Researcher: Which surface does this nanobody cover on its target, the bacterial Fe-S assembly protein IscX?

The target sequence: MTEALYWDASYAVAKRLMTLYPDVDLETVTLRMIYNWVIALPEFQDDPQLANDELLEAIYQEWYEERNPL

The starting binder: QVQLQESGGGLVQPGGSLRLSCAASGFRLSLLAMSWVRQAPGEGREWVSGIDVYEDRTDYADSVKGRFTIARDNVKNTLYLLMDSLKSDDTAVYYCAKLSFLGEMSDLSAVTSWGQGTQVTVSS

Computed backbone of the complex, before any changes:
């Protein structure tokens, strides 16, 4: 079941990106890369023009925390 | 809680050198483009140099090309400006600037956060 993704669903988006890029070095990931990856997801149903730095940073932070659990 | 803190300014003679530092917290420098911007007394802010995240591309204002070098240390999360061959008209407050993810390096309207600035004074 494919769930729709929106900019403010930071955790869900991060998990989807982690599924697609499980071995990416997060030190090489940029906000522009996250933007481009998210808007290309078939599940993405939000407006690409509504992206902003805070939304993209939240996705990065969720991704980082998921890859680096305590 | 993005914070940018510049240091390394001071008084220097013409032809001298300085290294400015900008310690960043609340975000990782590797995520987006960064710039140095300066403001001389009584003037507007002037873009000096920028570094893009993509391939670490750098760019410089014509007035500083060949004399200044921008660098980024992602381990220390610190941005640098190496200034050589300083001239009296380089006298200004130098600011570190964080850019929007879509902003061009030289576009001051794309700055989302500014540091408090560090004074550079070049006097003969």
């Amino acid at each position: 079941m494919t769930e729709a993704l929106y900019w403010d669903a930071s955790y869900a988006v991060a998990k989807r990106l982690m599924t697609l890029y499980p071995d990416v070095d997060l030190e090489t990931v940029t906000l522009r890369m996250i933007y481009n990856w998210v808007i290309a997801l078939p599940e993405f149903q939000d407006d690409p023009q509504l992206a902003n730095d805070e939304l993209l940073e939240a996705i990065y932070q969720e991704w980082y925390e998921e890859r680096n659990p305590l | 809680q993005v914070q940018l803190q510049e240091s390394g300014g001071g008084l220097v003679q013409p032809g001298g050198s300085l290294r400015l530092s900008c310690a960043a917290s609340g975000f990782r420098l590797s995520l987006l483009a960064m710039s140095w911007v300066r403001q001389a007394p009584g003037e507007g802010r002037e873009w000096v140099s920028g570094i893009d995240v993509y391939e670490d591309r750098t760019d410089y204002a014509d007035s500083v090309k060949g004399r200044f070098t921008i660098a980024r240390d992602n381990v220390k999360n610190t941005l640098y400006l190496l200034m050589d061959s300083l001239k009296s008209d380089d006298t200004a407050v130098y600011y570190c600037a964080k850019l929007s993810f879509l902003g061009e390096m030289s576009d001051l309207s794309a700055v989302t956060s500014w540091g408090q600035g560090t004074q550079v004074t070049v006097s003969s």

Modeller: A mostly helical patch, where target Leu31, Tyr35, Leu56 and Tyr60 offer nonpolar surface alongside the charged Glu27, Arg32, Asp53 and Glu57. Numbering runs sequentially along each chain, without an antibody scheme. All structures and binding effects here are computed, not measured.

Researcher: In CDR3, binder Ser100 hydrogen-bonds to target Asp53. Does S100Q push affinity up or down?

Modeller: Neither direction, the prediction suggests. Gln100 only grazes Asp53, so the serine's hydrogen bond seems dispensable. The parent sequence, meaning the best so far, stays as it is.

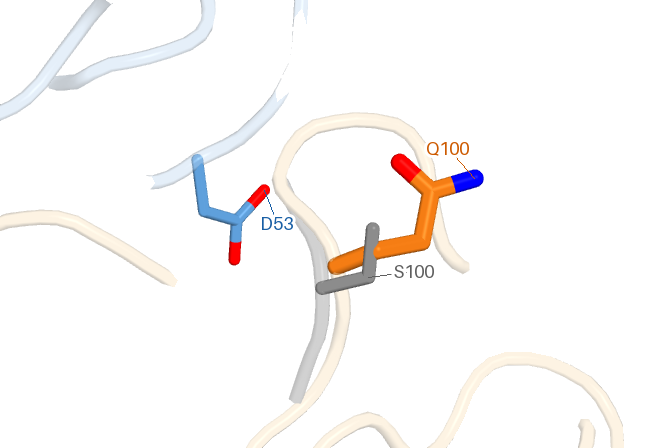
S100Q beside target Asp53, with the old side chain gray, the new one orange and target residues blue. Throughout, dashed lines are the polar contacts of just the one model drawn; the text counts only contacts that most of the models share.

Researcher: Binder Phe101 lies against target Leu31, Tyr35, Ala51, Asn52, Asp53 and Leu56, with backbone hydrogen bonds to Arg32 and Asp53. Does F101I favour binding or disfavour it?

Modeller: It is predicted to disfavour it, so Phe101 stays. This design cannot be placed reliably on the target, but a smaller, branched side chain plausibly covers less of that broad patch.

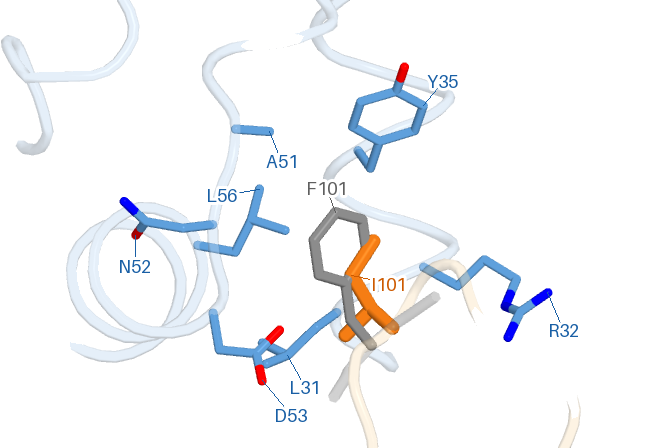
F101I with target Leu31, Tyr35, Asp53 and Leu56.

Researcher: Does S100E, again replacing the serine bonded to target Asp53, bind more tightly or more loosely than the parent sequence?

Modeller: About as well, in the model, and it is not kept. Glu100 hardly reaches Asp53, and binder Arg28 loses its salt bridge to target Glu27, with no evident net cost.

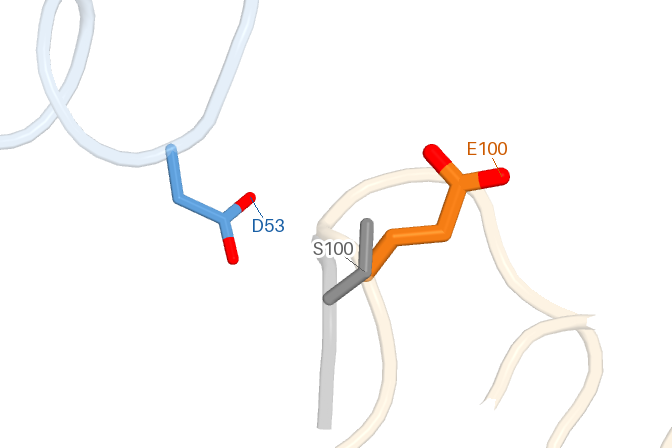
S100E beside target Asp53.

Researcher: F101W enlarges the ring resting on the target's Leu31, Tyr35 and Leu56 patch. Is affinity expected to go up or down?

Modeller: Up, and this design becomes the parent sequence. Trp101 keeps both backbone hydrogen bonds and trades packing on target Ala51 and Asn52 for Arg32, which also gains a backbone hydrogen bond from binder Leu102. The broader indole probably spans the site better.

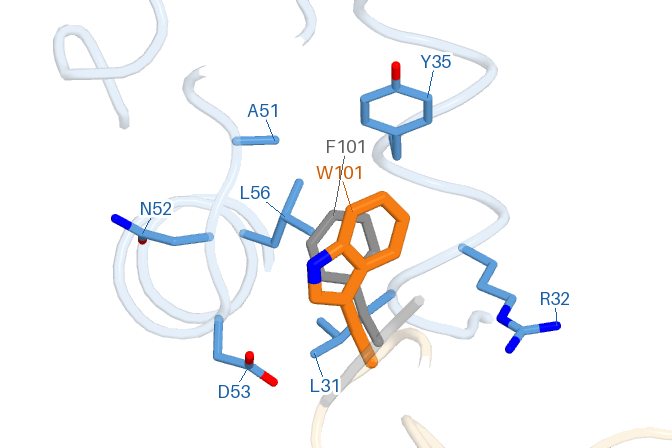
F101W with target Leu31, Arg32, Tyr35 and Leu56.

Researcher: In CDR1, binder Leu31 touches target Thr30, Leu31 and Tyr60, and the two leucines share a backbone hydrogen bond. Does L31W favour binding or disfavour it?

Modeller: It favours it, by prediction, and is carried forward. Trp31 keeps that bond and lies against target Leu31, Glu57 and Tyr60. Its large flat face seems to outweigh two losses: binder Leu32's packing on target Leu31, and binder Ser100's hydrogen bond.

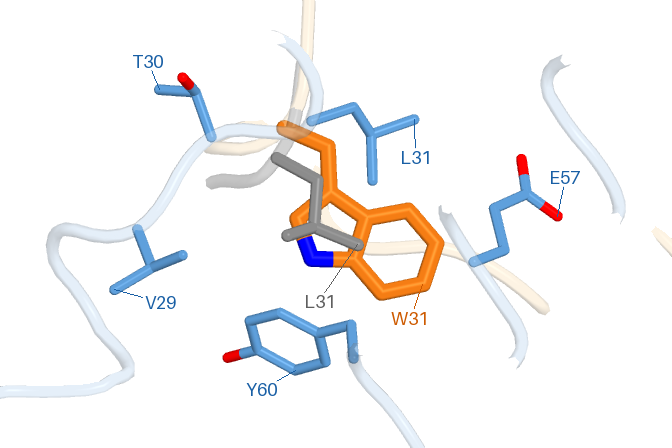
L31W with target Thr30, Leu31, Glu57 and Tyr60.

Researcher: In CDR2, binder Val53 rests on target Thr30. Does the V53Q design hold more tightly or more loosely?

Modeller: More loosely, as modelled, so valine stays. Gln53 still meets Thr30, and binder Tyr54 and Ser100 gain hydrogen bonds to target Arg32 and Asp53 respectively, but binder Trp101 loses its packing on target Asn52. A longer, polar side chain may disturb the fit.

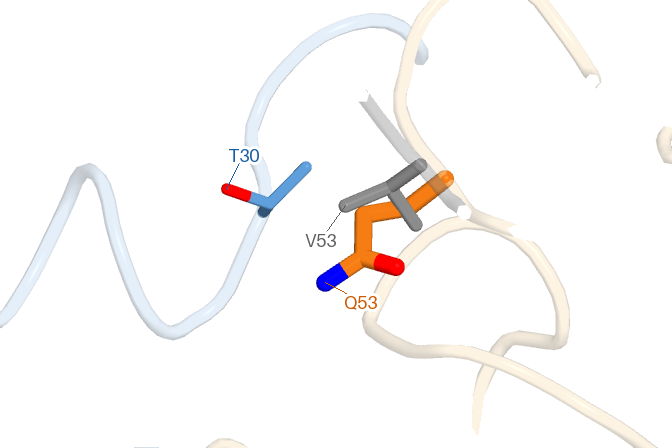
V53Q beside target Thr30.

Researcher: Binder Gly103, in CDR3, just brushes target Arg32. Which way does G103S move affinity?

Modeller: Sharply down in the prediction, so glycine remains. Ser103 finds no stable target contact, although binder Ser100 regains its bond to target Asp53. The contacts don't explain so large a drop; the loop may need a backbone shape that glycine adopts more easily.

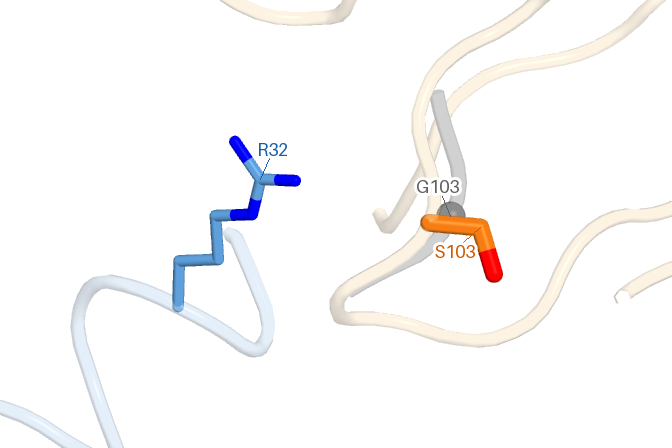
G103S beside target Arg32.

Researcher: Binder Trp101 now covers target Leu31, Arg32, Tyr35, Asn52, Asp53 and Leu56. Is W101H favourable or unfavourable for binding?

Modeller: Strongly unfavourable, as computed, and it is dropped. No reliable bound arrangement emerges. Histidine is probably too small and polar to stand in for the indole.

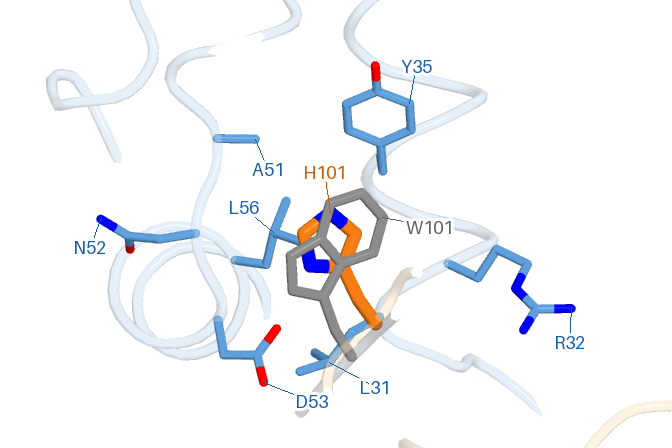
W101H with target Leu31, Arg32, Tyr35 and Leu56.

Researcher: R28P+W31L changes CDR1 twice. Binder Arg28 pairs with target Glu27, hydrogen-bonds to Tyr60 and leans on Tyr60 and Tyr64, while binder Trp31 meets target Leu31, Glu57 and Tyr60. Tighter or looser?

Modeller: Looser is the prediction, so neither is kept. Pro28 retains only the Tyr60 packing, and binder Leu31 resumes its original contacts. Among other shifts, binder Ser30 gains a hydrogen bond to target Glu27's backbone, while binder Leu102 loses its bond to target Arg32. Giving up the indole probably hurts, but proline's share cannot be separated.

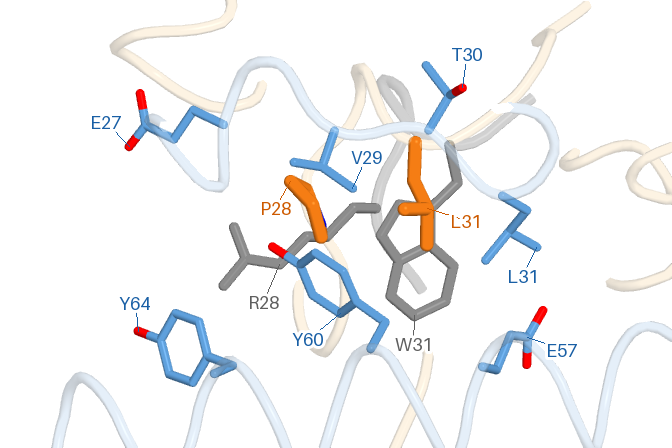
R28P+W31L with target Glu27, Leu31, Glu57, Tyr60 and Tyr64.

Researcher: In the parent sequence, binder Ser100 only skims target Asp53. Does S100Y raise affinity or lower it?

Modeller: Neither, it seems from the model, and serine stays. Tyr100 also skims Asp53. Binder Tyr54 and Leu102 gain packing on target Arg32, and binder Lys98 a salt bridge to target Asp53, without evident benefit. Position 100 appears tolerant.

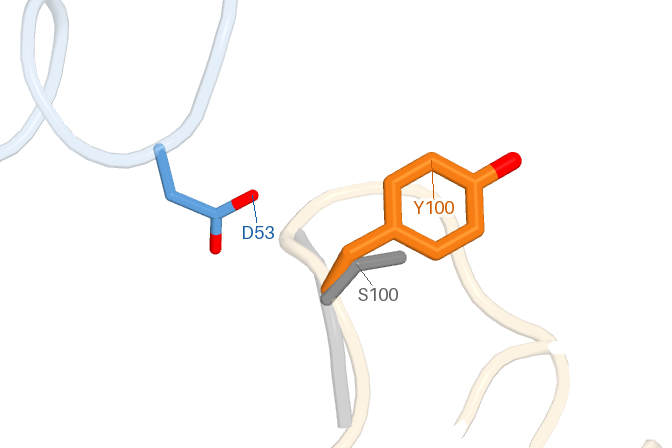
S100Y beside target Asp53.

Researcher: W101Y puts a phenol where the binder's indole spans target Leu31, Arg32, Tyr35 and their neighbours. Does that help binding or hinder it?

Modeller: It hinders predicted binding, so Trp101 remains. Tyr101 keeps both backbone hydrogen bonds but packs against target Ala51 in place of Arg32, as phenylalanine does. A single ring may lack the reach.

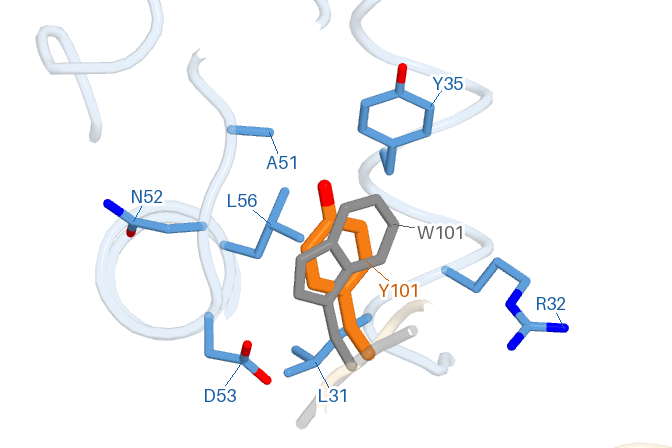
W101Y with target Leu31, Arg32, Tyr35 and Ala51.

Researcher: Binder Leu102 makes a backbone hydrogen bond to target Arg32. Does the L102D design bind more tightly or more loosely than the parent sequence?

Modeller: More tightly, by prediction, and it becomes the new parent sequence. Asp102 keeps that bond, while binder Trp101 loses its own to Arg32. A negative charge near the arginine may help, although no salt bridge appears.

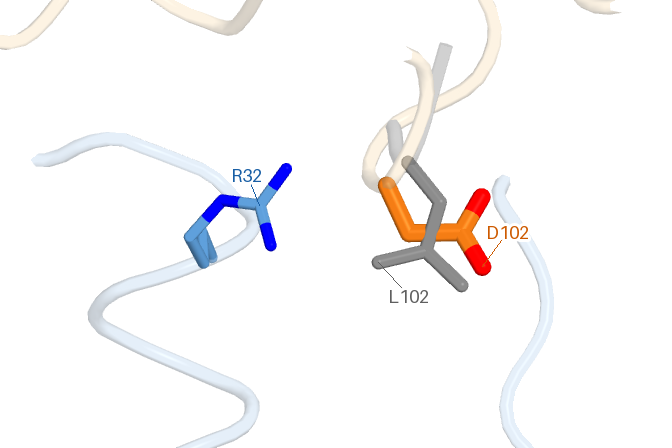
L102D beside target Arg32.

Researcher: With binder Asp102 in place, W101F restores the original ring where tryptophan covers target Leu31, Arg32, Tyr35 and the rest of that patch. Up or down?

Modeller: Computed affinity goes down, and tryptophan stays. Phe101 packs against target Ala51 instead of Arg32, and binder Asp102 loses its backbone bond to that arginine. This again suggests that the indole helps engage Arg32.

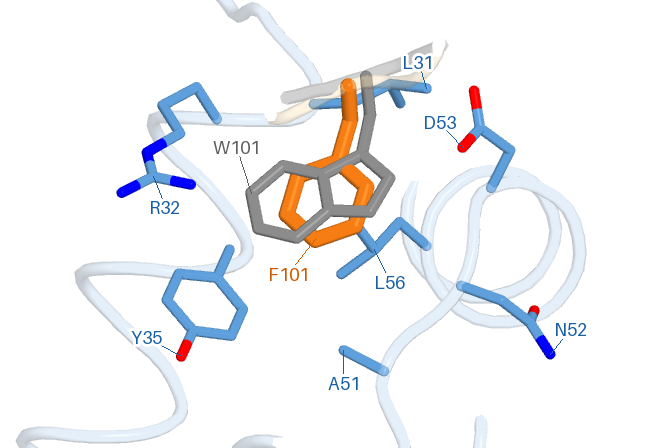
W101F with target Leu31, Arg32, Tyr35 and Ala51.

Researcher: Binder Arg28 bridges to target Glu27 and rests on Tyr60 and Tyr64, while binder Leu32 lightly touches target Leu31 and Asp53. Does R28Q+L32I favour binding or disfavour it?

Modeller: It heavily disfavours it in the model, and the parent sequence stands. Ile32 packs against target Leu31, but Gln28 has no salt bridge and scarcely meets target Tyr60. Binder Asp102 also loses its backbone bond. Removing arginine's charge and packing is a plausible cause, though neither substitution is seen alone.

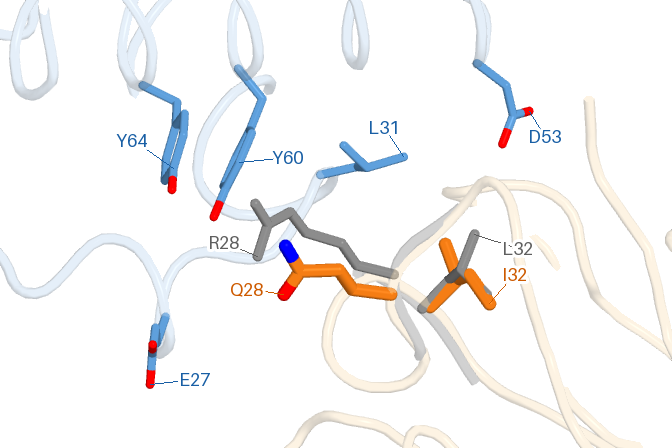
R28Q+L32I with target Glu27, Leu31, Asp53, Tyr60 and Tyr64.

Researcher: D102E lengthens the binder residue whose backbone bonds to target Arg32. Is binding tighter or looser?

Modeller: Looser, as predicted by the model, so aspartate is retained. Glu102 loses the bond and makes only glancing contact with Arg32. Charge alone seems insufficient, and the shorter acid may fit the loop better.

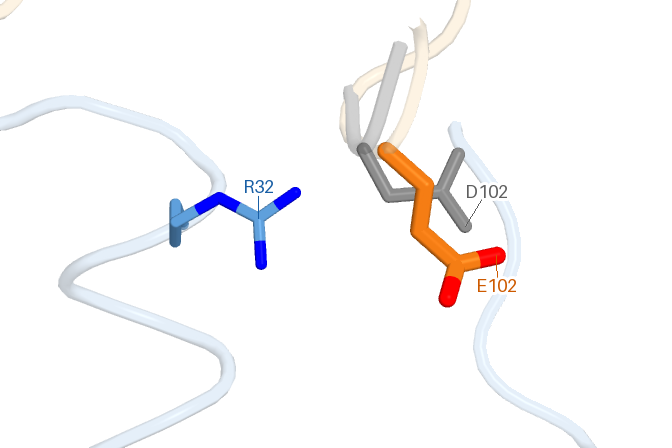
D102E beside target Arg32.

Researcher: In CDR1, binder Ser30 grazes target Glu27, Val29 and Thr30, and binder Leu32 grazes target Leu31 and Asp53. Does S30T+L32V push affinity up or down?

Modeller: Up by a large predicted margin, and both are kept. Thr30 and Val32 make the same faint contacts, but binder Val53 gains packing on target Thr28, and binder Tyr54 on target Thr30 and Arg32. The two β-branched residues may shape CDR1 so that CDR2 sits closer, though neither can be credited alone.

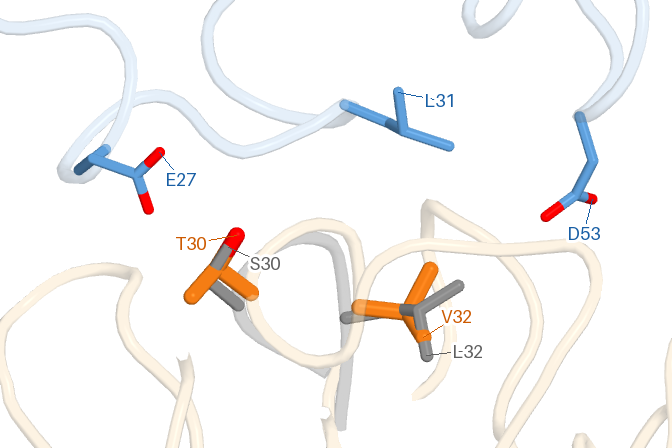
S30T+L32V with target Glu27, Leu31 and Asp53.

Researcher: Which design ranks highest overall?

Modeller: The one carrying S30T+L31W+L32V+F101W+L102D. It is predicted to bind far better than the start, with a confidently modelled interface.

Its sequence: QVQLQESGGGLVQPGGSLRLSCAASGFRLTWVAMSWVRQAPGEGREWVSGIDVYEDRTDYADSVKGRFTIARDNVKNTLYLLMDSLKSDDTAVYYCAKLSWDGEMSDLSAVTSWGQGTQVTVSS

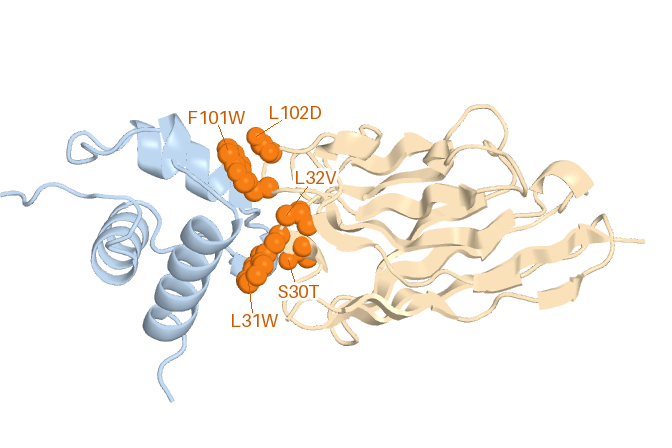
The whole final complex, with the target pale blue, the binder pale orange and side chains that differ from the start as orange spheres.

Researcher: What does this target want from a binder?

Modeller: The predictions favour two tryptophans that both rest on target Leu31. Binder Trp101 also covers target Arg32, Tyr35, Asn52, Asp53 and Leu56, while binder Trp31 reaches target Glu57 and Tyr60. Around them, the preferred binder has a short acid at 102, its backbone bonded to target Arg32, glycine at 103, and threonine at 30 together with valine at 32.

Binder Arg28 and Lys98 form salt bridges with target Glu27 and Asp53, and binder Val53 and Tyr54 pack around target Thr30, though the lysine and tyrosine are never varied. Position 100 accepts glutamine, glutamate or tyrosine with little predicted effect.

The predictions argue against smaller side chains at binder position 101, especially histidine, and against serine at 103, glutamate at 102, glutamine at 53 and both paired substitutions that remove Arg28.